The target was a WXG100 family type VII secretion target protein from Erysipelotrichaceae, or possibly one domain of it.

Target sequence: MEGVFITSDMLDTTSGQVTALKTQMETLFEQIKQCIRSMSAFWDSPASKAALNQFETLAPVFPKYIQLVENYCTYLSQTATAYRENETALGAGA

The site was a long, largely hydrophobic face of its helices, running from V18 and Y72 at one end to a loop carrying W43 and S45 at the other. The binder was a 90-residue helical miniprotein.

Starting binder: GEDEDEDEDVAEELRSAFVEFESRLLKRILKIAAKDPELSKEEKKELVRRIPREFFRPARSNVSDEEFIAELRKAAESAVEEVNRLIDAQ

All structures and effects on binding were computed, not measured. Each design was made from the current lead, initially the starting binder, and compared with it. Swap positions always refer to the binder.

The first design combined F to L at position 21 with D to P at position 36. Predicted affinity fell sharply, and no reliable pose emerged. Binder F21 had rested against target F29 and L58, while D36, in a binder loop, had hydrogen-bonded to target W43 and S45. Proline lacks aspartate's carboxylate and constrains the backbone, a plausible cost, though the swaps were not separated.

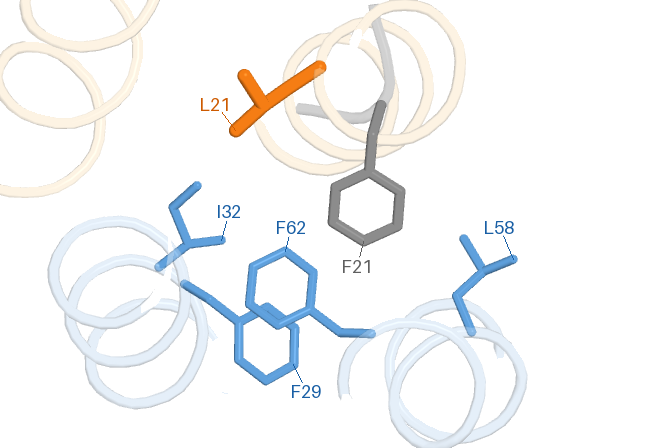
F to L at position 21 near target F29, I32, L58 and F62, with the old side chain gray, the new one orange and target residues blue. Throughout, dashed lines are the polar contacts of just the one model drawn; some don't hold up in repeat predictions, and the text doesn't count them.

Next came I to K at position 29, R to Y at position 57 and F to L at position 68. Predicted affinity dropped steeply, leaving the pose uncertain. Binder I29 had sat among target I36, M39 and A51, a poor setting for a charge. Binder F68 had covered target L21, Q24, M25 and L28, whereas R57 only grazed target Q31. Either hydrophobic contact could have suffered.

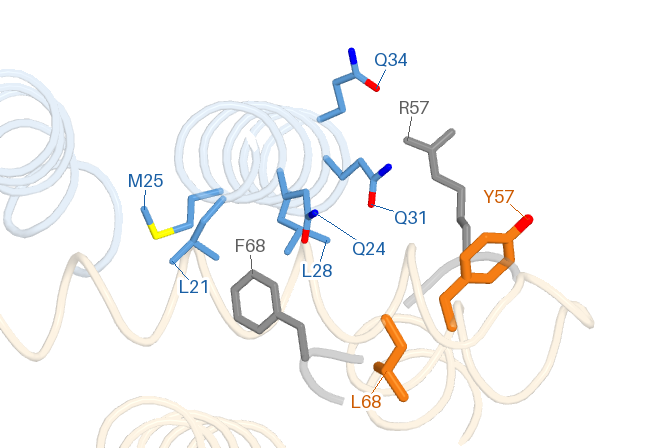
F to L at position 68 and R to Y at position 57, overlaid on the earlier pose, near target L21, M25, L28 and Q31.

With R to K at position 28, I to L at position 32 and I to R at position 69, predicted affinity held level. The lysine lost arginine's hydrogen bond to target Q54. The leucine kept target A50, A51 and Q54 but left W43 and A47, and position 69 had hardly touched the target. These particular contacts seemed dispensable, and the lead stayed.

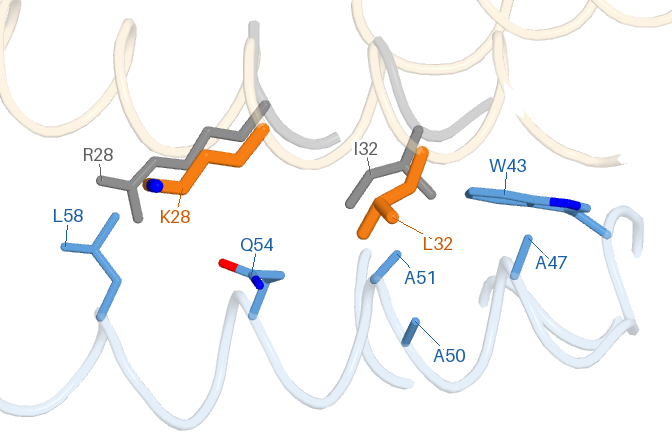
I to L at position 32 and R to K at position 28, with target W43, A51, Q54 and L58.

A design carrying A to H at position 11, E to Y at position 22 and R to E at position 57 left predicted affinity about the same. Histidine reached target L21 more fully, tyrosine lay against target I32 as glutamate had, and position 57 made no lasting contact. The extra bulk brought no evident benefit and was not kept.

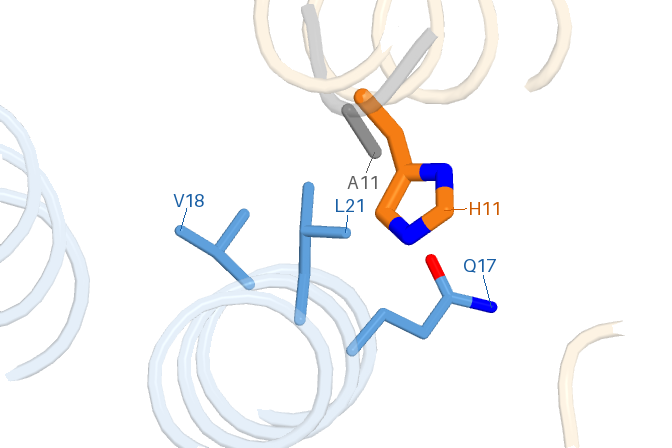
A to H at position 11, beside target Q17, V18 and L21.

R to W at position 15 was paired with D to S at position 36. Predicted affinity fell heavily, with no dependable pose. Binder R15 had leaned on target L21, where tryptophan might have been too bulky. Serine, shorter and uncharged, might have missed aspartate's hydrogen bonds to the target loop. Both replacements of D36 had now accompanied large falls, though neither came alone.

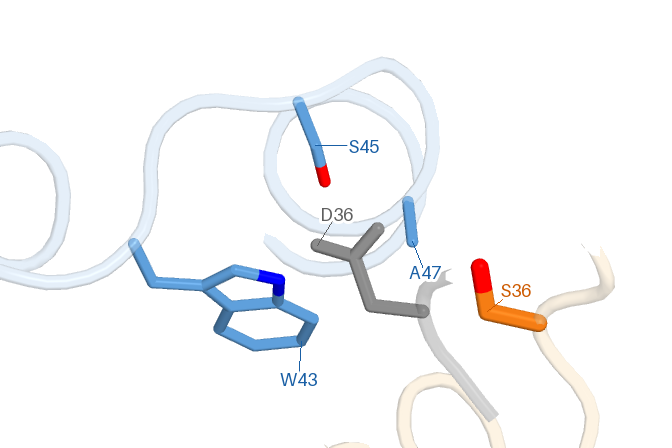
D to S at position 36, facing target W43, S45 and A47.

L to F at position 14 and I to F at position 32 together raised predicted affinity. Binder F14 kept the backbone hydrogen bond to target Y65 and the packing on Y65 and V69, and also reached V18 and Y72. At the other end of the first helix, binder F32 retained target W43, A50, A51 and Q54, giving up A47. Broad rings probably suited these aromatic-lined patches, although the credit could not be divided. This became the current lead.

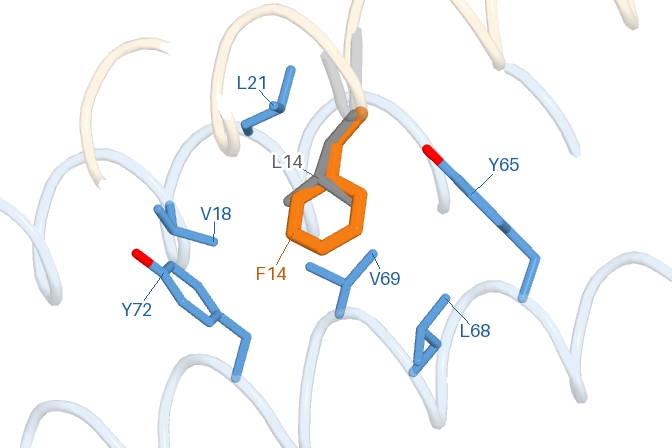
L to F at position 14, among target V18, Y65, V69 and Y72.

After E to M at position 4 and F to L at position 21, predicted affinity was essentially unchanged. Methionine picked up target I6, and leucine traded target F29 for V61, F62 and Y65. Leucine was thus tolerated here, pointing to the proline as the likelier problem in the first design. Neither swap was adopted from this design.

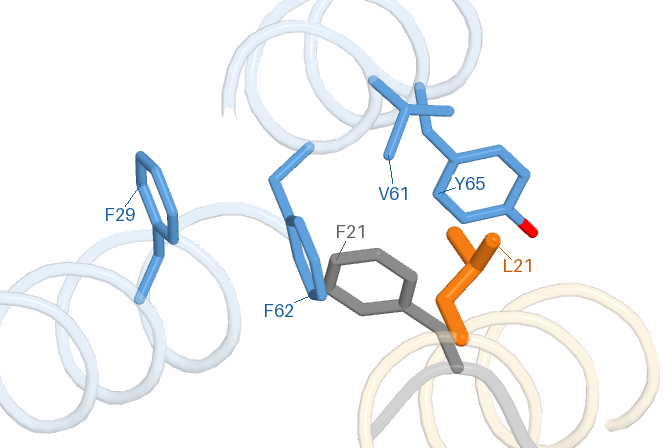
F to L at position 21, with target F29, V61, F62 and Y65.

Swapping A to G at position 17 and E to K at position 54 sent predicted affinity far down, and the complex could not be modelled with confidence. Binder A17 had packed against target Y65, and glycine removes that methyl group while tending to loosen a helix. Binder E54 had touched target C35, a contact that did not explain why charge reversal should matter.

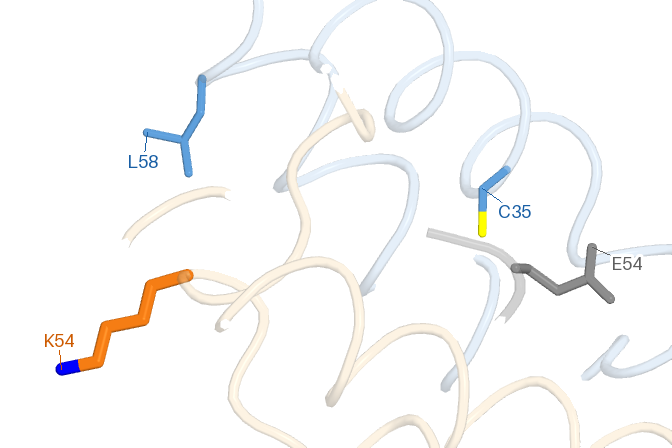
E to K at position 54, placed on the earlier pose, with target C35 and L58.

Predicted affinity barely moved with E to L at position 6 and L to V at position 47. Neither residue at position 6 held a steady contact. Valine, in the second helix, stayed on target W43 but no longer reached F42, apparently an affordable loss. The lead was unchanged.

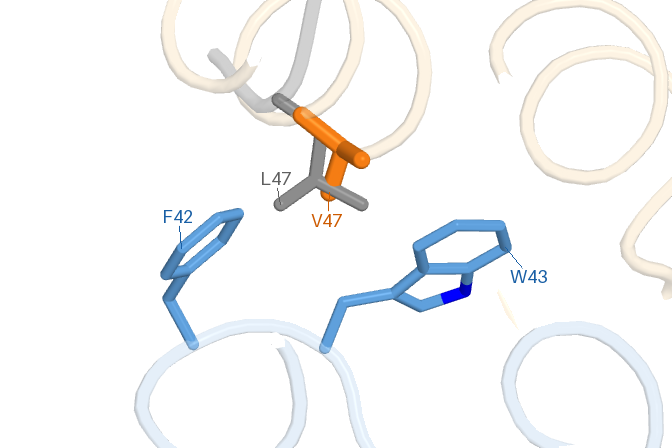
L to V at position 47, next to target F42 and W43.

The next design joined F to L at position 21, L to V at position 47 and P to I at position 58, and predicted affinity rose. The leucine again met target V61, F62 and Y65, and the valine target W43. Binder F18 gained target Y65, while binder E22 and L25 gained target F62. Isoleucine touched target Q31 just as proline had, but may have allowed a more regular second helix. The other swaps had appeared in neutral designs, so position 58 or the combination could have been responsible. All three passed into the current lead.

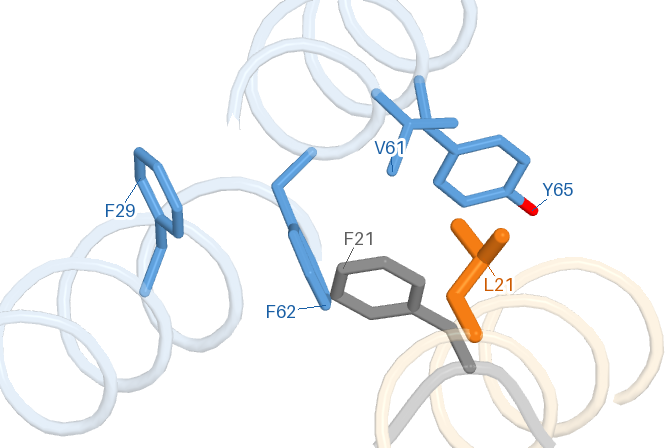
F to L at position 21, shown against target F29, V61, F62 and Y65.

R to V at position 28 with A to V at position 59 lowered predicted affinity. The valine at 28 touched target Q54 as well as L58, and the one at 59 settled on target L28. However, binder I29 lost target A51, and binder F55 shifted from target L28 and Q31 to I36. The new contacts seemed to come at the expense of existing packing.

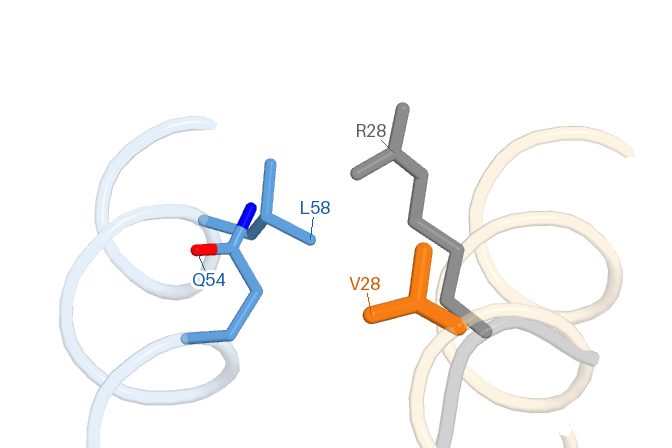
R to V at position 28, by target Q54 and L58.

For I to L at position 29, A to V at position 59 and N to V at position 62, predicted affinity also fell. Leucine kept target I36 and A51 but missed M39 and F55, suggesting that isoleucine's shape fitted better. Both valines contacted target L28, which binder F55 again lost, so added bulk there may have displaced the ring.

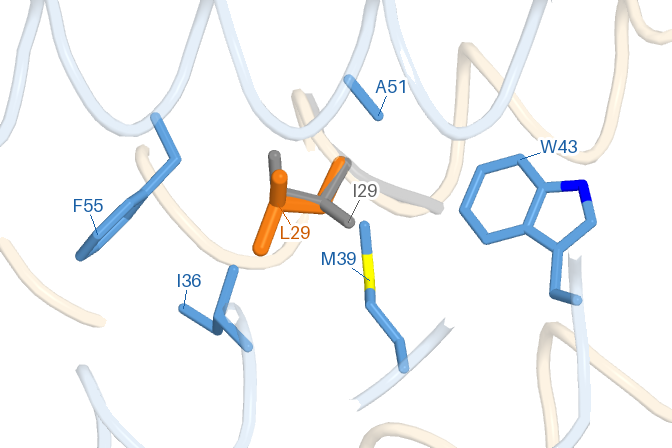
I to L at position 29, amid target I36, M39, A51 and F55.

Another design took F to L at position 14, F to I at position 32 and V to A at position 47. Predicted affinity declined. Position 14 lost target Y72, position 32 exchanged target A50 and Q54 for A47, and alanine fell short of target W43. This agreed with the earlier gain from the phenylalanines, though the alanine could have contributed.

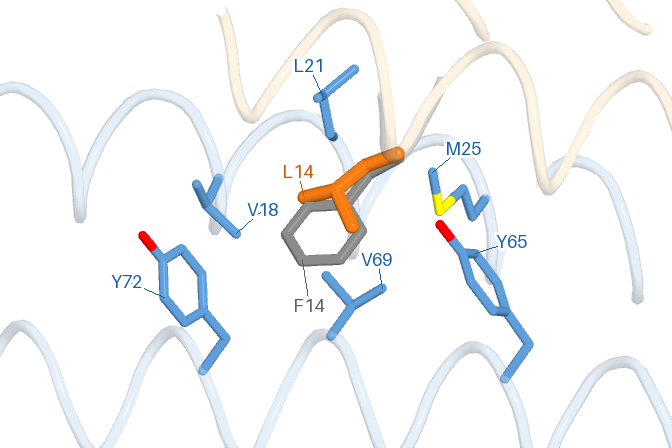
F to L at position 14, with target V18, Y65, V69 and Y72.

When R to K at position 28, I to L at position 29 and L to Y at position 39 were combined, predicted affinity plunged. Lysine moved from target L58 to Q54, and leucine once more missed target M39 and F55. Tyrosine, in the binder loop, packed on target W43 without making up the loss. Since the lysine had been tolerated earlier, suspicion fell more on the other swaps.

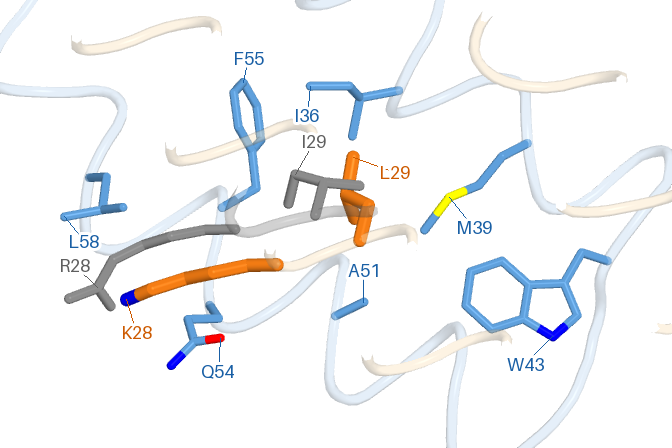
I to L at position 29 and R to K at position 28, near target M39, Q54, F55 and L58.

L to G at position 39 and I to W at position 51 produced a large fall in predicted affinity. Glycine gave up a faint contact with target W43. Isoleucine had nestled against target M39, F42 and W43, whereas tryptophan lay on C35, I36 and M39, perhaps too large for the original niche. Both swaps drew contact away from the target's tryptophan.

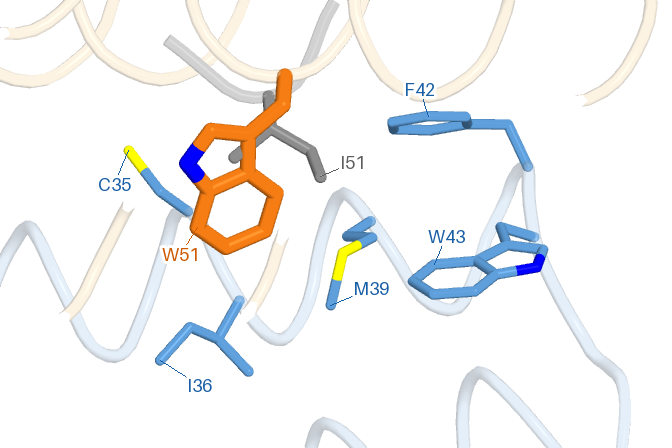
I to W at position 51, with target C35, I36, M39, F42 and W43.

E to M at position 4, L to W at position 25 and A to V at position 59 followed, and predicted affinity fell a long way. Tryptophan kept target F55 but abandoned L58 and F62 for I32 and I36, while binder F18 and E22 also lost contacts. This suggested crowding at the center of the interface. Methionine's contacts with target I6, L11 and Y75 did not compensate, and the valine only brushed target L28.

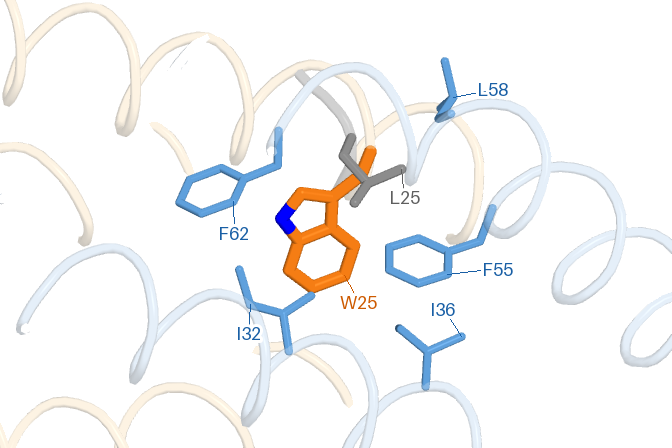
L to W at position 25, among target I32, I36, F55, L58 and F62.

E to L at position 6 plus E to A at position 46 made no appreciable difference to predicted affinity. Leucine merely skimmed target M10 and T14, and position 46 stayed clear of the target, so both seemed peripheral. The lead was retained.

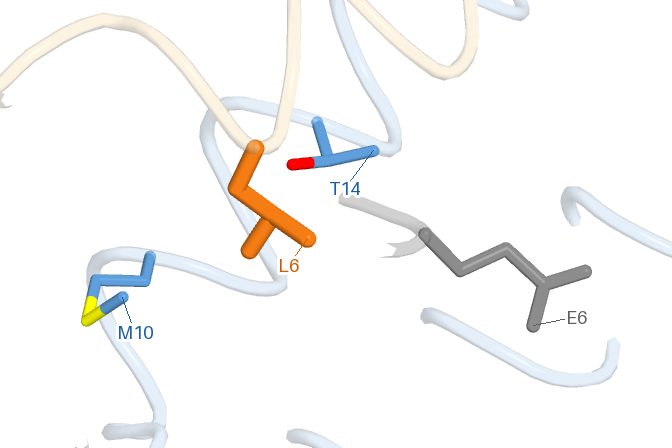
E to L at position 6 near target M10 and T14, with the old binder overlaid on the new pose.

With R to A at position 28, I to A at position 29 and L to Q at position 39, predicted affinity fell drastically and no credible pose remained. Binder R28 had covered target L58, I29 had filled the space among target I36, M39, A51 and F55, and L39 had grazed target W43. The alanines presumably left much of that hydrophobic surface bare.

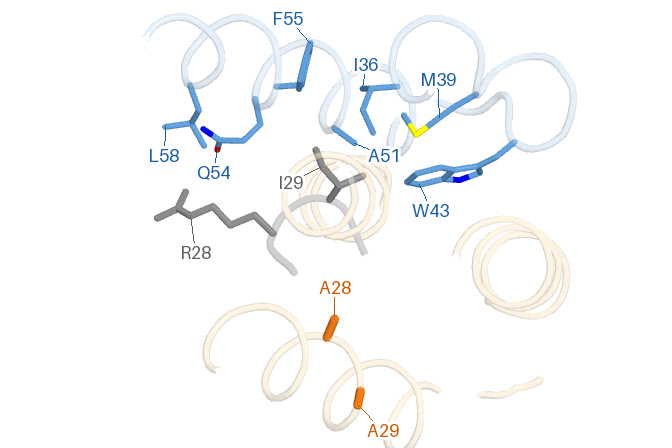
I to A at position 29 and R to A at position 28, laid on the earlier pose, with target I36, M39, F55 and L58.

The best design overall carried L to F at position 14, F to L at position 21, I to F at position 32, L to V at position 47 and P to I at position 58. Its predicted affinity exceeded that of the starting binder, and its interface was modelled with confidence.

Final binder: GEDEDEDEDVAEEFRSAFVELESRLLKRILKFAAKDPELSKEEKKEVVRRIPREFFRIARSNVSDEEFIAELRKAAESAVEEVNRLIDAQ

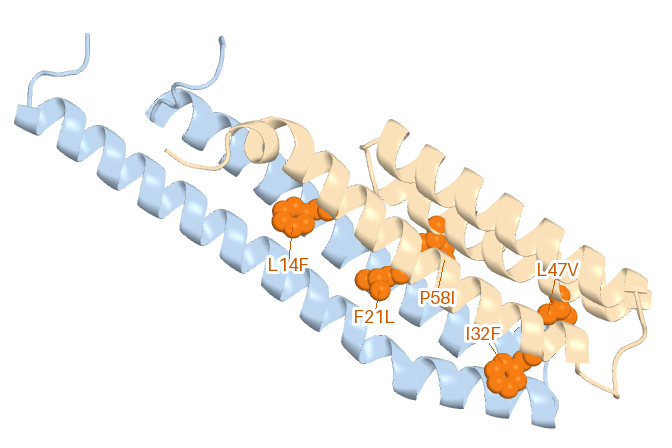
The final complex, with the target pale blue, the binder pale orange and side chains that differ from the start as orange spheres.

Overall, the predictions favored a continuous hydrophobic stripe along the binder's first helix. Phenylalanines at 14 and 32 covered its ends, near target Y72 and W43. Between them, binder A17, F18 and L21 met target Y65, and the medium-sized binder L25 and I29 packed around target F55. Binder D36 supplied hydrogen bonds to the target loop. From the other helices, binder V47 and I51 supported target W43, binder F55 and F68 covered target L28, and binder I58 met target Q31.

Although swaps always came in groups, the predictions argued against replacing I29 or D36, against tryptophan at 15, 25 or 51, and against glycine at 17 or 39. Valine at 59 and lysine at 54 appeared only in designs with lower predicted affinity, and extra hydrophobicity at peripheral positions 4 and 6 brought no clear gain. The modelled target rewarded side chains that fitted its hydrophobic face without displacing their neighbors.